# Side-chain substitutions in a minibinder against a betaproteobacterial TPM domain-containing protein

Target sequence: MQLKRALKHLCTPDFVALKAFPAATLDRIEQAIGCSERTHRGELRFALEAGMEPVDVLRGMTPRDRALQLFAALRVWDTEENSGVLVYLQLVDRRIEIVADRGIARLVAQAQWDAICRRMEAAFRGGDFVGGTLAAVGEITQLLAQHFPAGDANPDELPDRPAIIA

Starting binder, 67 residues: SRSARLAFLRAILEKAVRFEGRLIDEYERVAAEGDDEDDEEEAEFLSVLIQAMKAVIRELREYLDSQ

Folding the sequences together gives this model.
């Protein structure tokens, strides 16, 4: 029973995501992901959401649960080496979740992903959405390049631009 | 500003109407499929919440229409 949390999600309009991440910021993130993908053969996707569906929140959906749903819906699993990574930003709960597919999850301890999430959350608490996100892209890029360095293989790419979940 | 506040409230009204519809769907699912004490309690909770949301939506709509 999470009525108070559900009301917080209800009372946050979808356009709040665009205020926190205006088009210019999304352009910069898109460019950073594009540059990142020249150094590795994995895939990196961002998704941003203001309010989740309040009924789902009322029933106890966590930001992690939502990230797993979005991993499937955005087809982050659709990589040749199971090397997709989703970064999910839940703006109402002020939580960041990273879902790594099996190909990289067995090579990178969950604690490393969690540390990246905590640093992003700290930057966001300081109001630095752009800097926090770009730093996270750099950190994830290093992990992907270490384990899946770029070669001649050109698997299907996921979109570089962050998805705005409405 | 007044314009920004009204736009915010209209967005909230939209979300509230959708929430009410989702609650009604959930209530109907529990009522049709549920047959134990926990399901009766959930249906009661959902019914009370739906009533509250209908009242809030009515008041908010009336306020916005008067602006």
């Amino acid at each position: 029973m999470q009525l108070k949390r559900a009301l917080k999600h209800l009372c946050t309009p979808d356009f709040v995501a665009l205020k926190a991440f205006p088009a210019a910021t999304l352009d910069r993130i898109e460019q950073a992901i594009g540059c990142s993908e020249r150094t590795h053969r994995g895939e990196l996707r961002f998704a941003l959401e203001a309010g989740m569906e309040p009924v789902d929140v009322l029933r106890g959906m966590t930001p992690r649960d939502r990230a797993l749903q979005l991993f499937a819906a955005l087809r982050v699993w659709d990589t040749e080496e199971n090397s997709g990574v989703l970064v999910y930003l839940q703006l109402v709960d002020r939580r960041i979740e990273i879902v790594a597919d099996r190909g990289i999850a067995r090579l990178v301890a969950q604690a490393q992903w969690d540390a990246i999430c905590r640093r992003m959350e700290a930057a966001f608490r300081g109001g630095d959405f752009v800097g926090g996100t770009l730093a996270a892209v750099g950190e994830i890029t290093q992990l992907l390049a270490q384990h899946f360095p770029a070669g001649d293989a050109n698997p299907d790419e996921l979109p570089d631009r962050p998805a705005i979940i409405a | 500003s007044r314009s920004a506040r009204l736009a915010f409230l209209r967005a909230i009204l939209e979300k509230a109407v959708r929430f009410e519809g989702r609650l009604i769907d959930e209530y109907e699912r529990v009522a049709a499929e549920g047959d134990d004490e926990d399901d009766e309690e959930e249906a009661e909770f959902l019914s009370v919440l739906i009533q509250a949301m209908k009242a809030v939506i009515r008041e908010l709509r009336e306020y916005l229409d008067s602006q």

The site on the target combines helical residues, including Leu10, Cys11, Pro54, Val55, Leu58 and Arg59, with loop residues such as Thr12, Pro13 and Glu53. The starting binder meets it mainly through its first helix: Phe8, Ala11 and Ile12 gather around target Pro13, while Phe19 rests on target Leu10, Pro54 and Val55. From the second helix, Glu42 and Phe45 reach target Arg59 and Leu58, respectively.

All structures and outcomes described here are computed predictions, and none has been measured. Each mutant is built from, and compared with, the best design so far. The substitutions are always in the binder.

## Arginine in place of Lys15

The mutant comes out ahead in the prediction and is carried forward. Lysine forms a salt bridge with target Asp14 and a hydrogen bond to the backbone of Thr12. Arginine gives these up and bonds to the target backbone at His9, Leu10, Gly51 and Met52. Its guanidinium group has several hydrogen-bond donors, which probably lets it tie these two stretches of the target together.

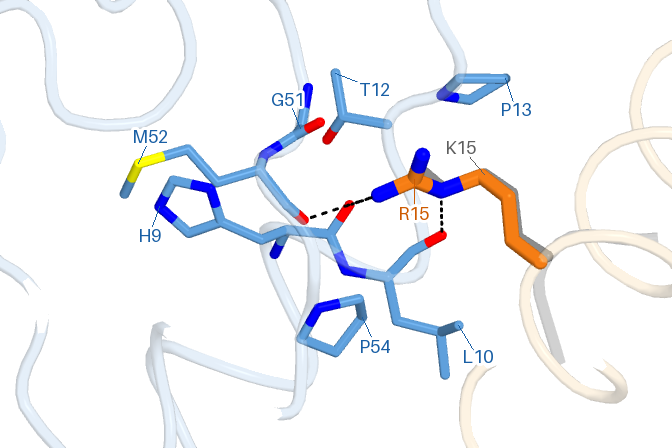
Arginine (orange) replaces Lys15 (gray) near target His9, Leu10, Gly51 and Met52 (blue). These views use one predicted model apiece and draw its polar contacts as dashes; some don't hold up in repeat predictions, and the text doesn't count them.

## Phenylalanine in place of Arg15, asparagine in place of Arg22 and tryptophan in place of Glu42

This mutant falls far behind, with no reliably predicted binding arrangement. Phenylalanine cannot make the side-chain hydrogen bonds of Arg15, and asparagine cannot keep the salt bridge from Arg22 to target Asp56. Tryptophan adds bulk where Glu42 touches target Met1. Their separate effects are unknown.

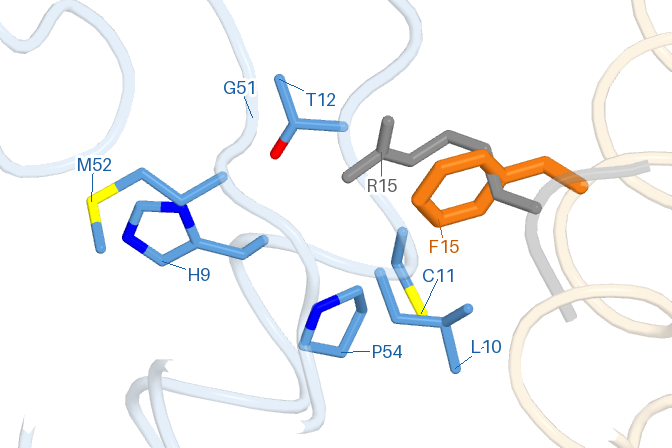
Phenylalanine replaces Arg15, with target His9, Leu10, Gly51 and Met52.

## Leucine in place of Arg15, tyrosine in place of Ala16 and lysine in place of Arg18

The prediction puts this combination far behind and cannot place it with confidence. Leucine offers the target backbone no donors, and tyrosine introduces a large ring where alanine only grazes target Leu10. Either could be costly, whereas lysine retains the charge that pairs with target Glu53.

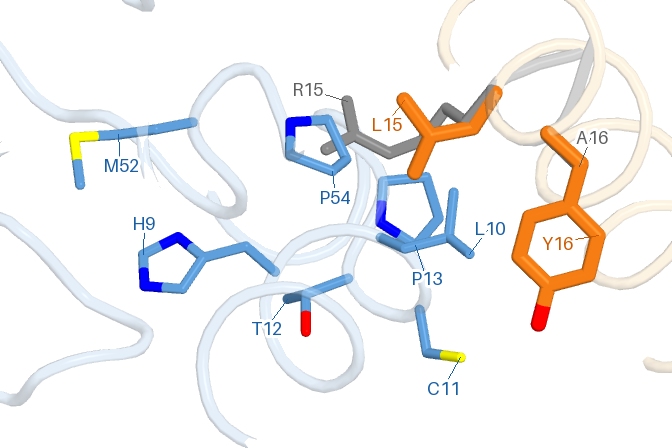
Leucine and tyrosine replace Arg15 and Ala16 near target Leu10, overlaid on the earlier design's pose.

## Asparagine in place of Arg15

Asparagine comes out behind. It keeps the hydrogen bond to the backbone of target Leu10 but loses those to His9, Gly51 and Met52, along with arginine's packing. A short polar side chain apparently cannot span the site.

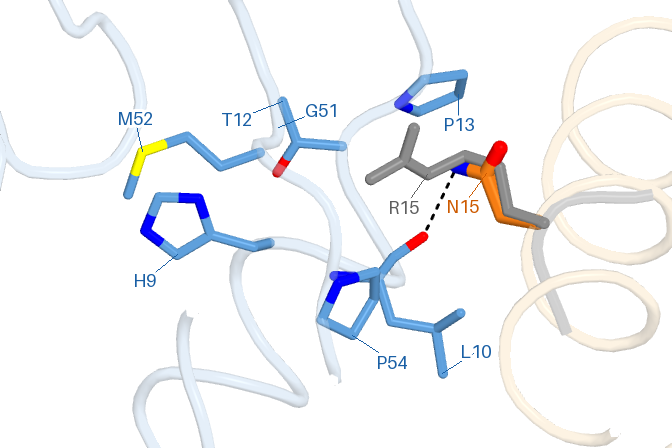
Asparagine replaces Arg15 among target His9, Leu10, Gly51 and Met52.

## Asparagine in place of Phe8, tyrosine in place of Arg15 and valine in place of Phe19

Together these land far behind, without a dependable modelled complex. Three contact points change at once: the ring against target Pro13 and Phe15, the backbone-binding arginine, and the ring against target Leu10, Pro54 and Val55. No one substitution can be blamed.

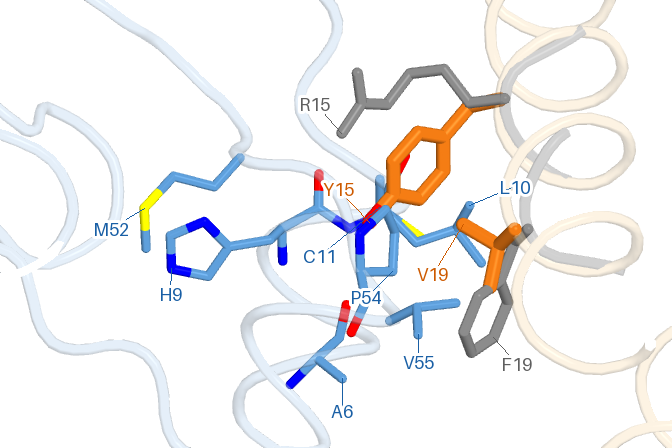
Tyrosine and valine replace Arg15 and Phe19 near target Leu10 and Pro54, overlaid on the earlier design's pose.

## Glutamate in place of Phe8 and of Arg15

The double mutant is far behind in the prediction, and its position on the target is uncertain. One carboxylate replaces a ring on the nonpolar surface of target Pro13 and Phe15. The other cannot donate hydrogen bonds to backbone carbonyls, so both seem poorly matched.

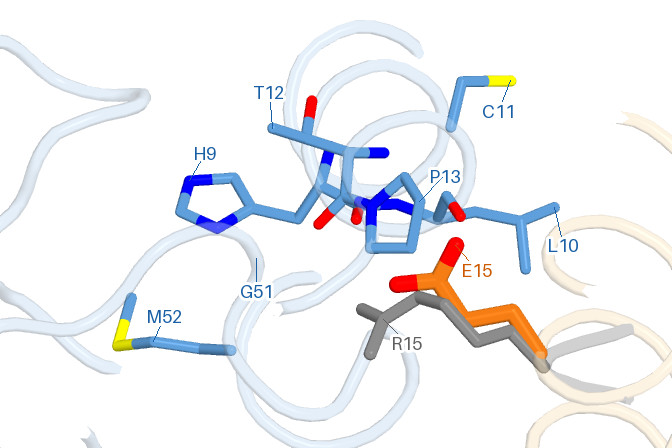
Glutamate replaces Arg15 near target His9, Leu10 and Met52, overlaid on the earlier design's pose.

## Tyrosine in place of Arg15 and serine in place of Glu42

This pair also trails by a wide margin and yields no trustworthy placement. Tyrosine's single hydroxyl is unlikely to reproduce arginine's bonding network, although shortening Glu42, which touches target Met1, may contribute.

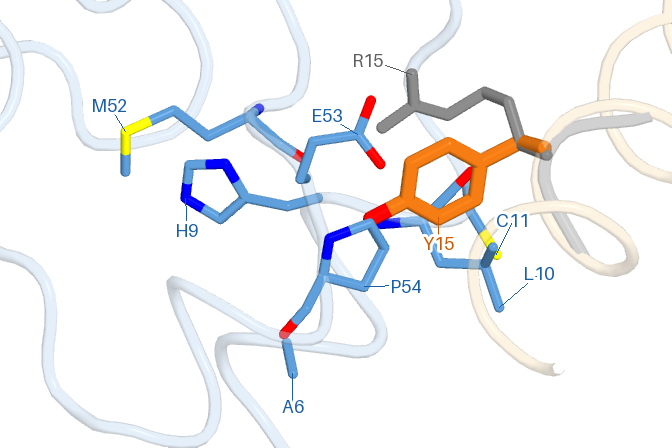
Tyrosine replaces Arg15 near target His9, Leu10 and Met52, overlaid on the earlier design's pose.

## Asparagine in place of Arg15 and glutamate in place of Arg22

The mutant comes out far behind, with no convincing bound arrangement. Asparagine alone costs less, so removing the salt bridge from Arg22 to target Asp56 may matter once position 15 is weakened. This says little about an acidic residue at position 22 when Arg15 is intact.

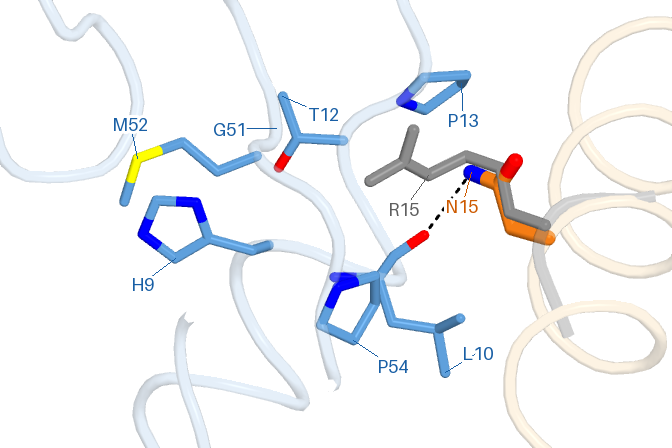
Asparagine replaces Arg15 beside target Leu10, Pro13 and Met52.

## Tyrosine in place of Phe19

One added hydroxyl puts the design far behind and leaves its binding mode unresolved. Phenylalanine sits against target Leu10, Pro54 and Val55, all nonpolar. That recess plausibly lacks the room or the hydrogen-bond partner that a hydroxyl needs.

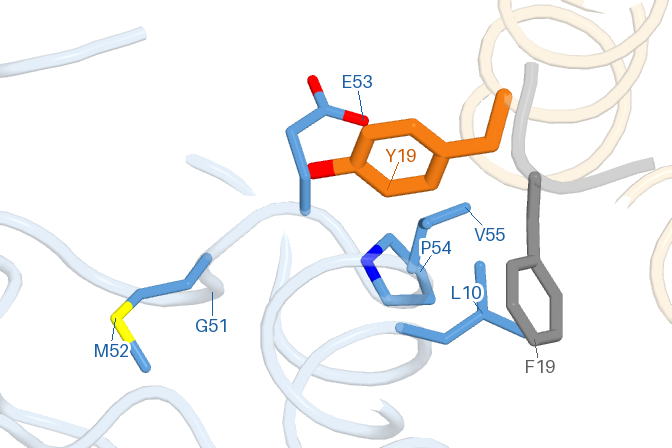
Tyrosine replaces Phe19 beside target Leu10, Pro54 and Val55.

## Leucine in place of Ile12 and tyrosine in place of Glu42

The prediction is about level, and neither substitution is kept. Leucine retains contact with target Cys11 but loses Pro13, while tyrosine touches target Met1 as glutamate does. New contacts elsewhere, including binder Phe19 with target Leu58 and binder Phe45 with target Leu3, bring no net gain.

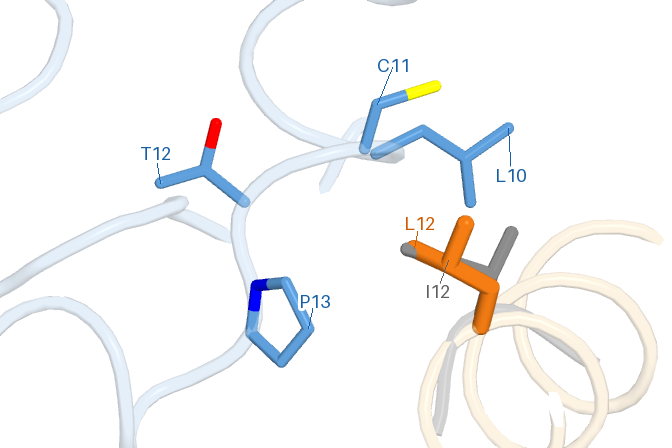
Leucine replaces Ile12 next to target Cys11 and Pro13.

## Lysine in place of Arg18 and serine in place of Glu41

This mutant comes out ahead and becomes the best design so far. Lysine preserves both the packing and the salt bridge with target Glu53, and neither residue at position 41 touches the target consistently. The contacts do not explain the gain.

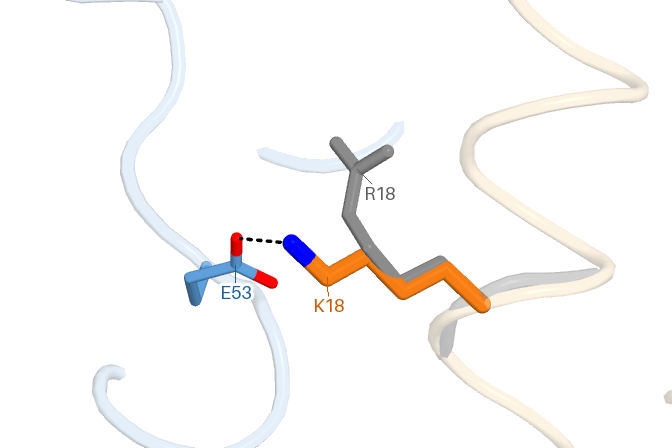
Lysine replaces Arg18 opposite target Glu53.

## Leucine in place of Arg15 and histidine in place of Lys18

These substitutions leave the design far behind, with no credible docking. Leucine removes the hydrogen bonds to the target backbone, and histidine, mostly uncharged at neutral pH, is a poor salt-bridge partner for target Glu53. Both losses may count.

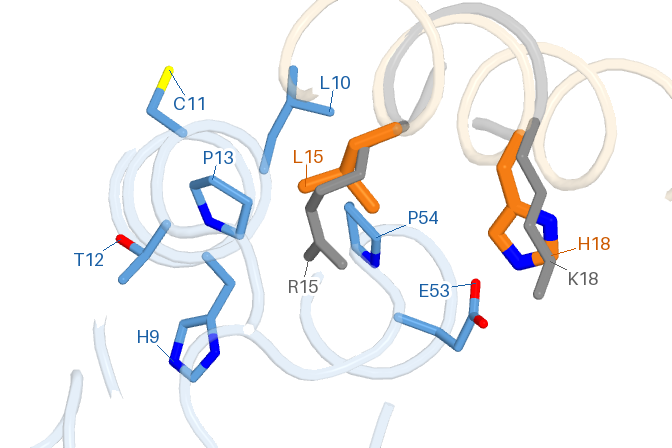
Leucine and histidine replace Arg15 and Lys18 near target Leu10 and Glu53, overlaid on the earlier design's pose.

## Glutamine in place of Phe8

Glutamine falls behind in the prediction. It still touches target Phe15 but no longer covers Pro13. Aromatic rings stack well against proline, and a flexible amide is probably an inadequate replacement.

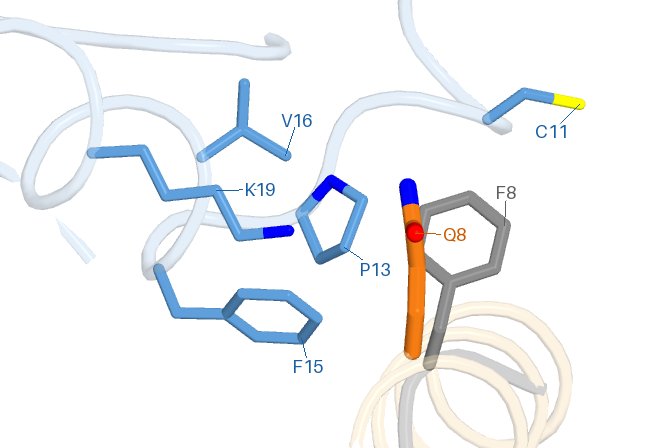
Glutamine replaces Phe8 near target Pro13 and Phe15.

## Tyrosine in place of Ile12

The mutant is far behind, and the model finds no secure position for it. Isoleucine fits against target Cys11 and Pro13. Since a leucine-containing mutant holds level, the likely difficulty is the size or polarity of tyrosine.

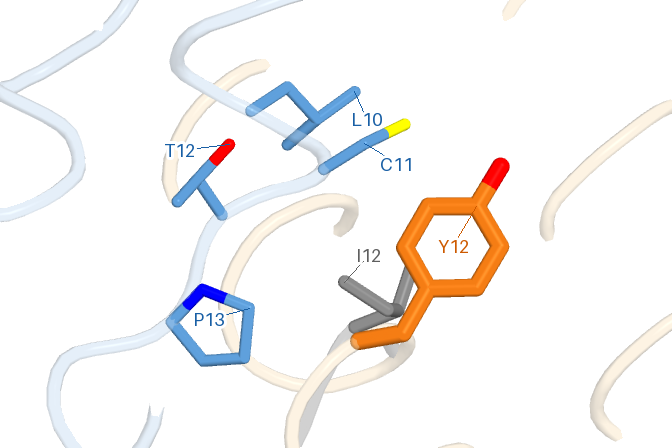
Tyrosine replaces Ile12 near target Cys11 and Pro13, overlaid on the earlier design's pose.

## Tyrosine in place of Phe8 and aspartate in place of Arg22

The pair moves ahead in the prediction, and both are retained. Tyrosine keeps the ring against target Pro13 and Phe15 and adds a hydrogen bond to the backbone of target Cys11. Aspartate still touches target Val55, but forfeits salt bridges to Glu53 and Asp56 and brings a like charge near Glu53.

Binder Arg15 also loses its bond to target Gly51, Lys18 its salt bridge to target Glu53, and Leu23 its packing with target Val55. The new hydrogen bond may outweigh these losses, but neither substitution is tested alone.

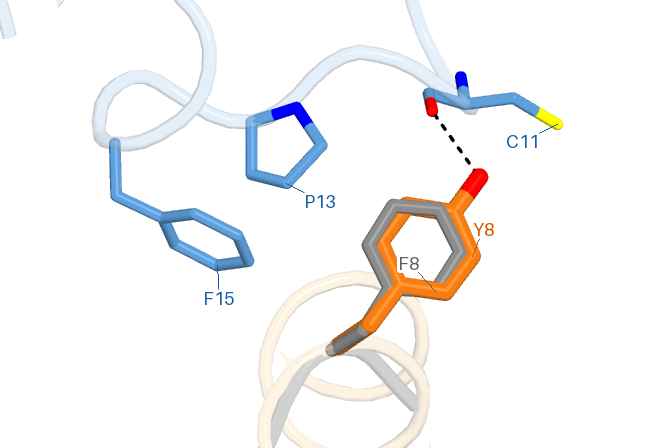
Tyrosine replaces Phe8 beside target Cys11, Pro13 and Phe15.

## Glutamate in place of Ala7, valine in place of Glu26 and arginine in place of Ala55

This mutant comes out ahead, and all three substitutions are carried forward. Valine packs against target Arg59, whose side chain has a nonpolar stem, where glutamate forms a salt bridge. Position 7 only brushes target Phe15 before and after, and position 55 makes no lasting contact. Binder Tyr8 gains packing with target Cys11. Closer nonpolar contact may help, though the credit cannot be divided.

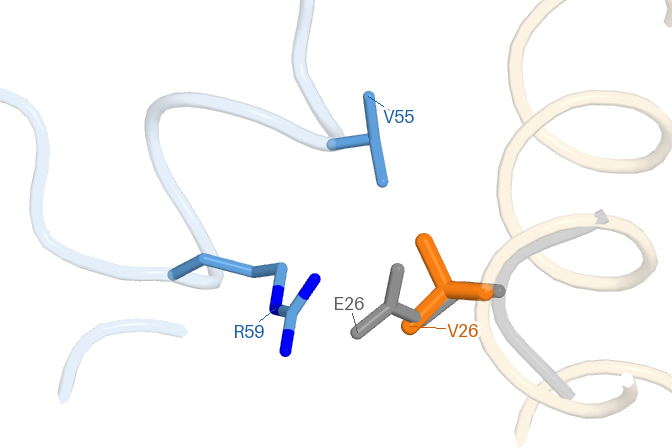
Valine replaces Glu26 near target Val55 and Arg59.

## Glutamine in place of Tyr8, isoleucine in place of Leu23 and methionine in place of Phe45

The combination ends up behind. Glutamine loses target Cys11 and Pro13, keeping only Phe15, which echoes its earlier setback. Methionine retains target Met1 but loses Leu58, which binder Phe19 now touches, and position 23 remains marginal. Losing the two rings is a plausible cause.

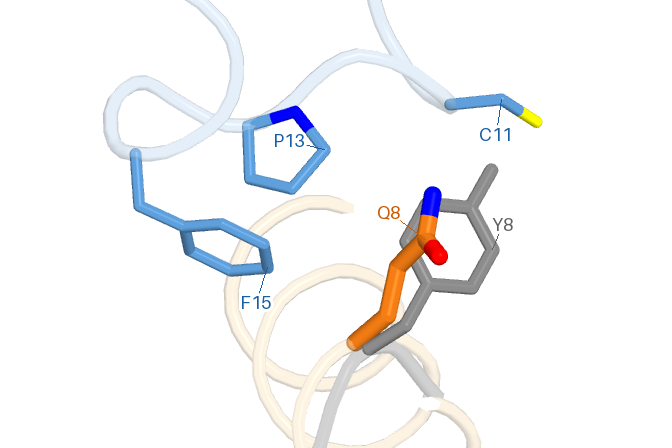
Glutamine replaces Tyr8 near target Cys11, Pro13 and Phe15.

## Glutamate in place of Ile12 and tyrosine in place of Lys18

The prediction places this mutant far behind, with no well-defined complex. Glutamate puts a charge where isoleucine meets target Cys11 and Pro13, and tyrosine removes a positive charge beside target Glu53. Burying a carboxylate may be the greater cost, but it is not isolated.

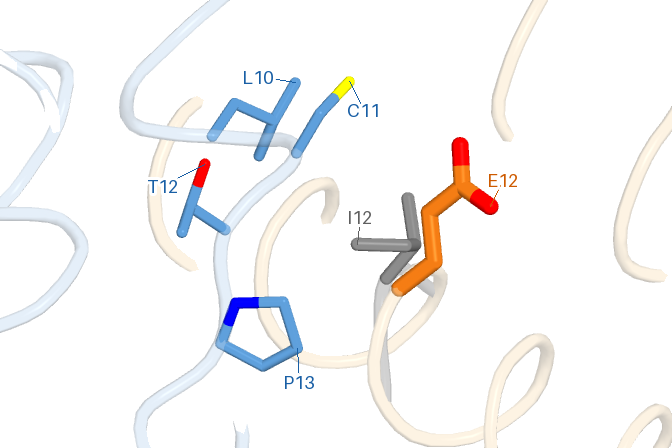
Glutamate replaces Ile12 near target Cys11 and Pro13, overlaid on the earlier design's pose.

## Leucine in place of Ala11 and lysine in place of Glu42

This pair comes out behind. Leucine reaches only the same target residues as alanine, Pro13 and Phe15. Lysine loses the salt bridge that Glu42 now makes with target Arg59 and finds no steady partner. Binder Tyr8 and Val26 also lose their packing with target Cys11 and Arg59, respectively, so crowding or charge reversal may shift the interface.

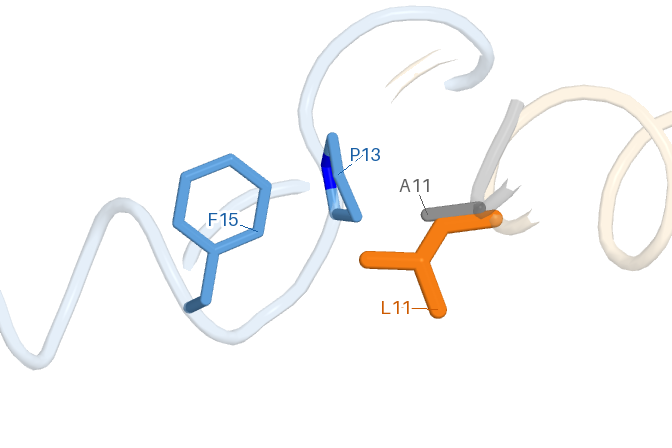
Leucine replaces Ala11 against target Pro13 and Phe15.

## What the predictions favor at this site

The best design overall comes out far ahead of the start, with a confidently predicted interface. It carries Glu7, Tyr8, Arg15, Lys18, Asp22, Val26, Ser41 and Arg55.

Final sequence: SRSARLEYLRAILERAVKFEGDLIDVYERVAAEGDDEDDESEAEFLSVLIQAMKRVIRELREYLDSQ

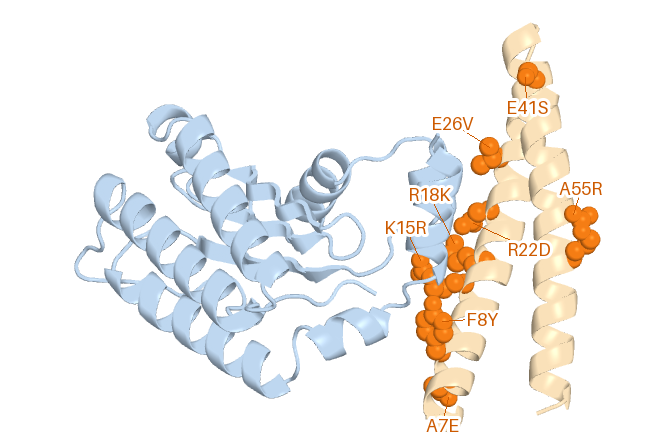
The final complex, with the target pale blue, the binder pale orange and the substituted side chains as orange spheres.

The predictions favor a first helix anchored by arginine at position 15, which bonds to the backbone of target His9, Leu10 and Met52, and phenylalanine at position 19, which fits against target Leu10, Pro54 and Val55. Around target Cys11 and Pro13, they favor an aromatic ring at position 8, with tyrosine offering an extra backbone bond, and a medium-sized aliphatic residue at position 12. Alanine suffices at position 11.

Evidence at the periphery is weaker because those substitutions come in groups. There the best binder sets Lys18 against target Glu53, Val26 and Glu42 against target Arg59, Phe45 against target Met1 and Leu58, and Leu49 against target Leu3. Salt bridges from positions 18, 22 and 26 appear dispensable.

The predictions argue against replacing Arg15, adding a hydroxyl to Phe19, placing tyrosine at position 12 or exchanging the ring at position 8 for glutamine. Less certainly, they also disfavor acidic side chains at positions 8 and 12, where the target presents a nonpolar surface.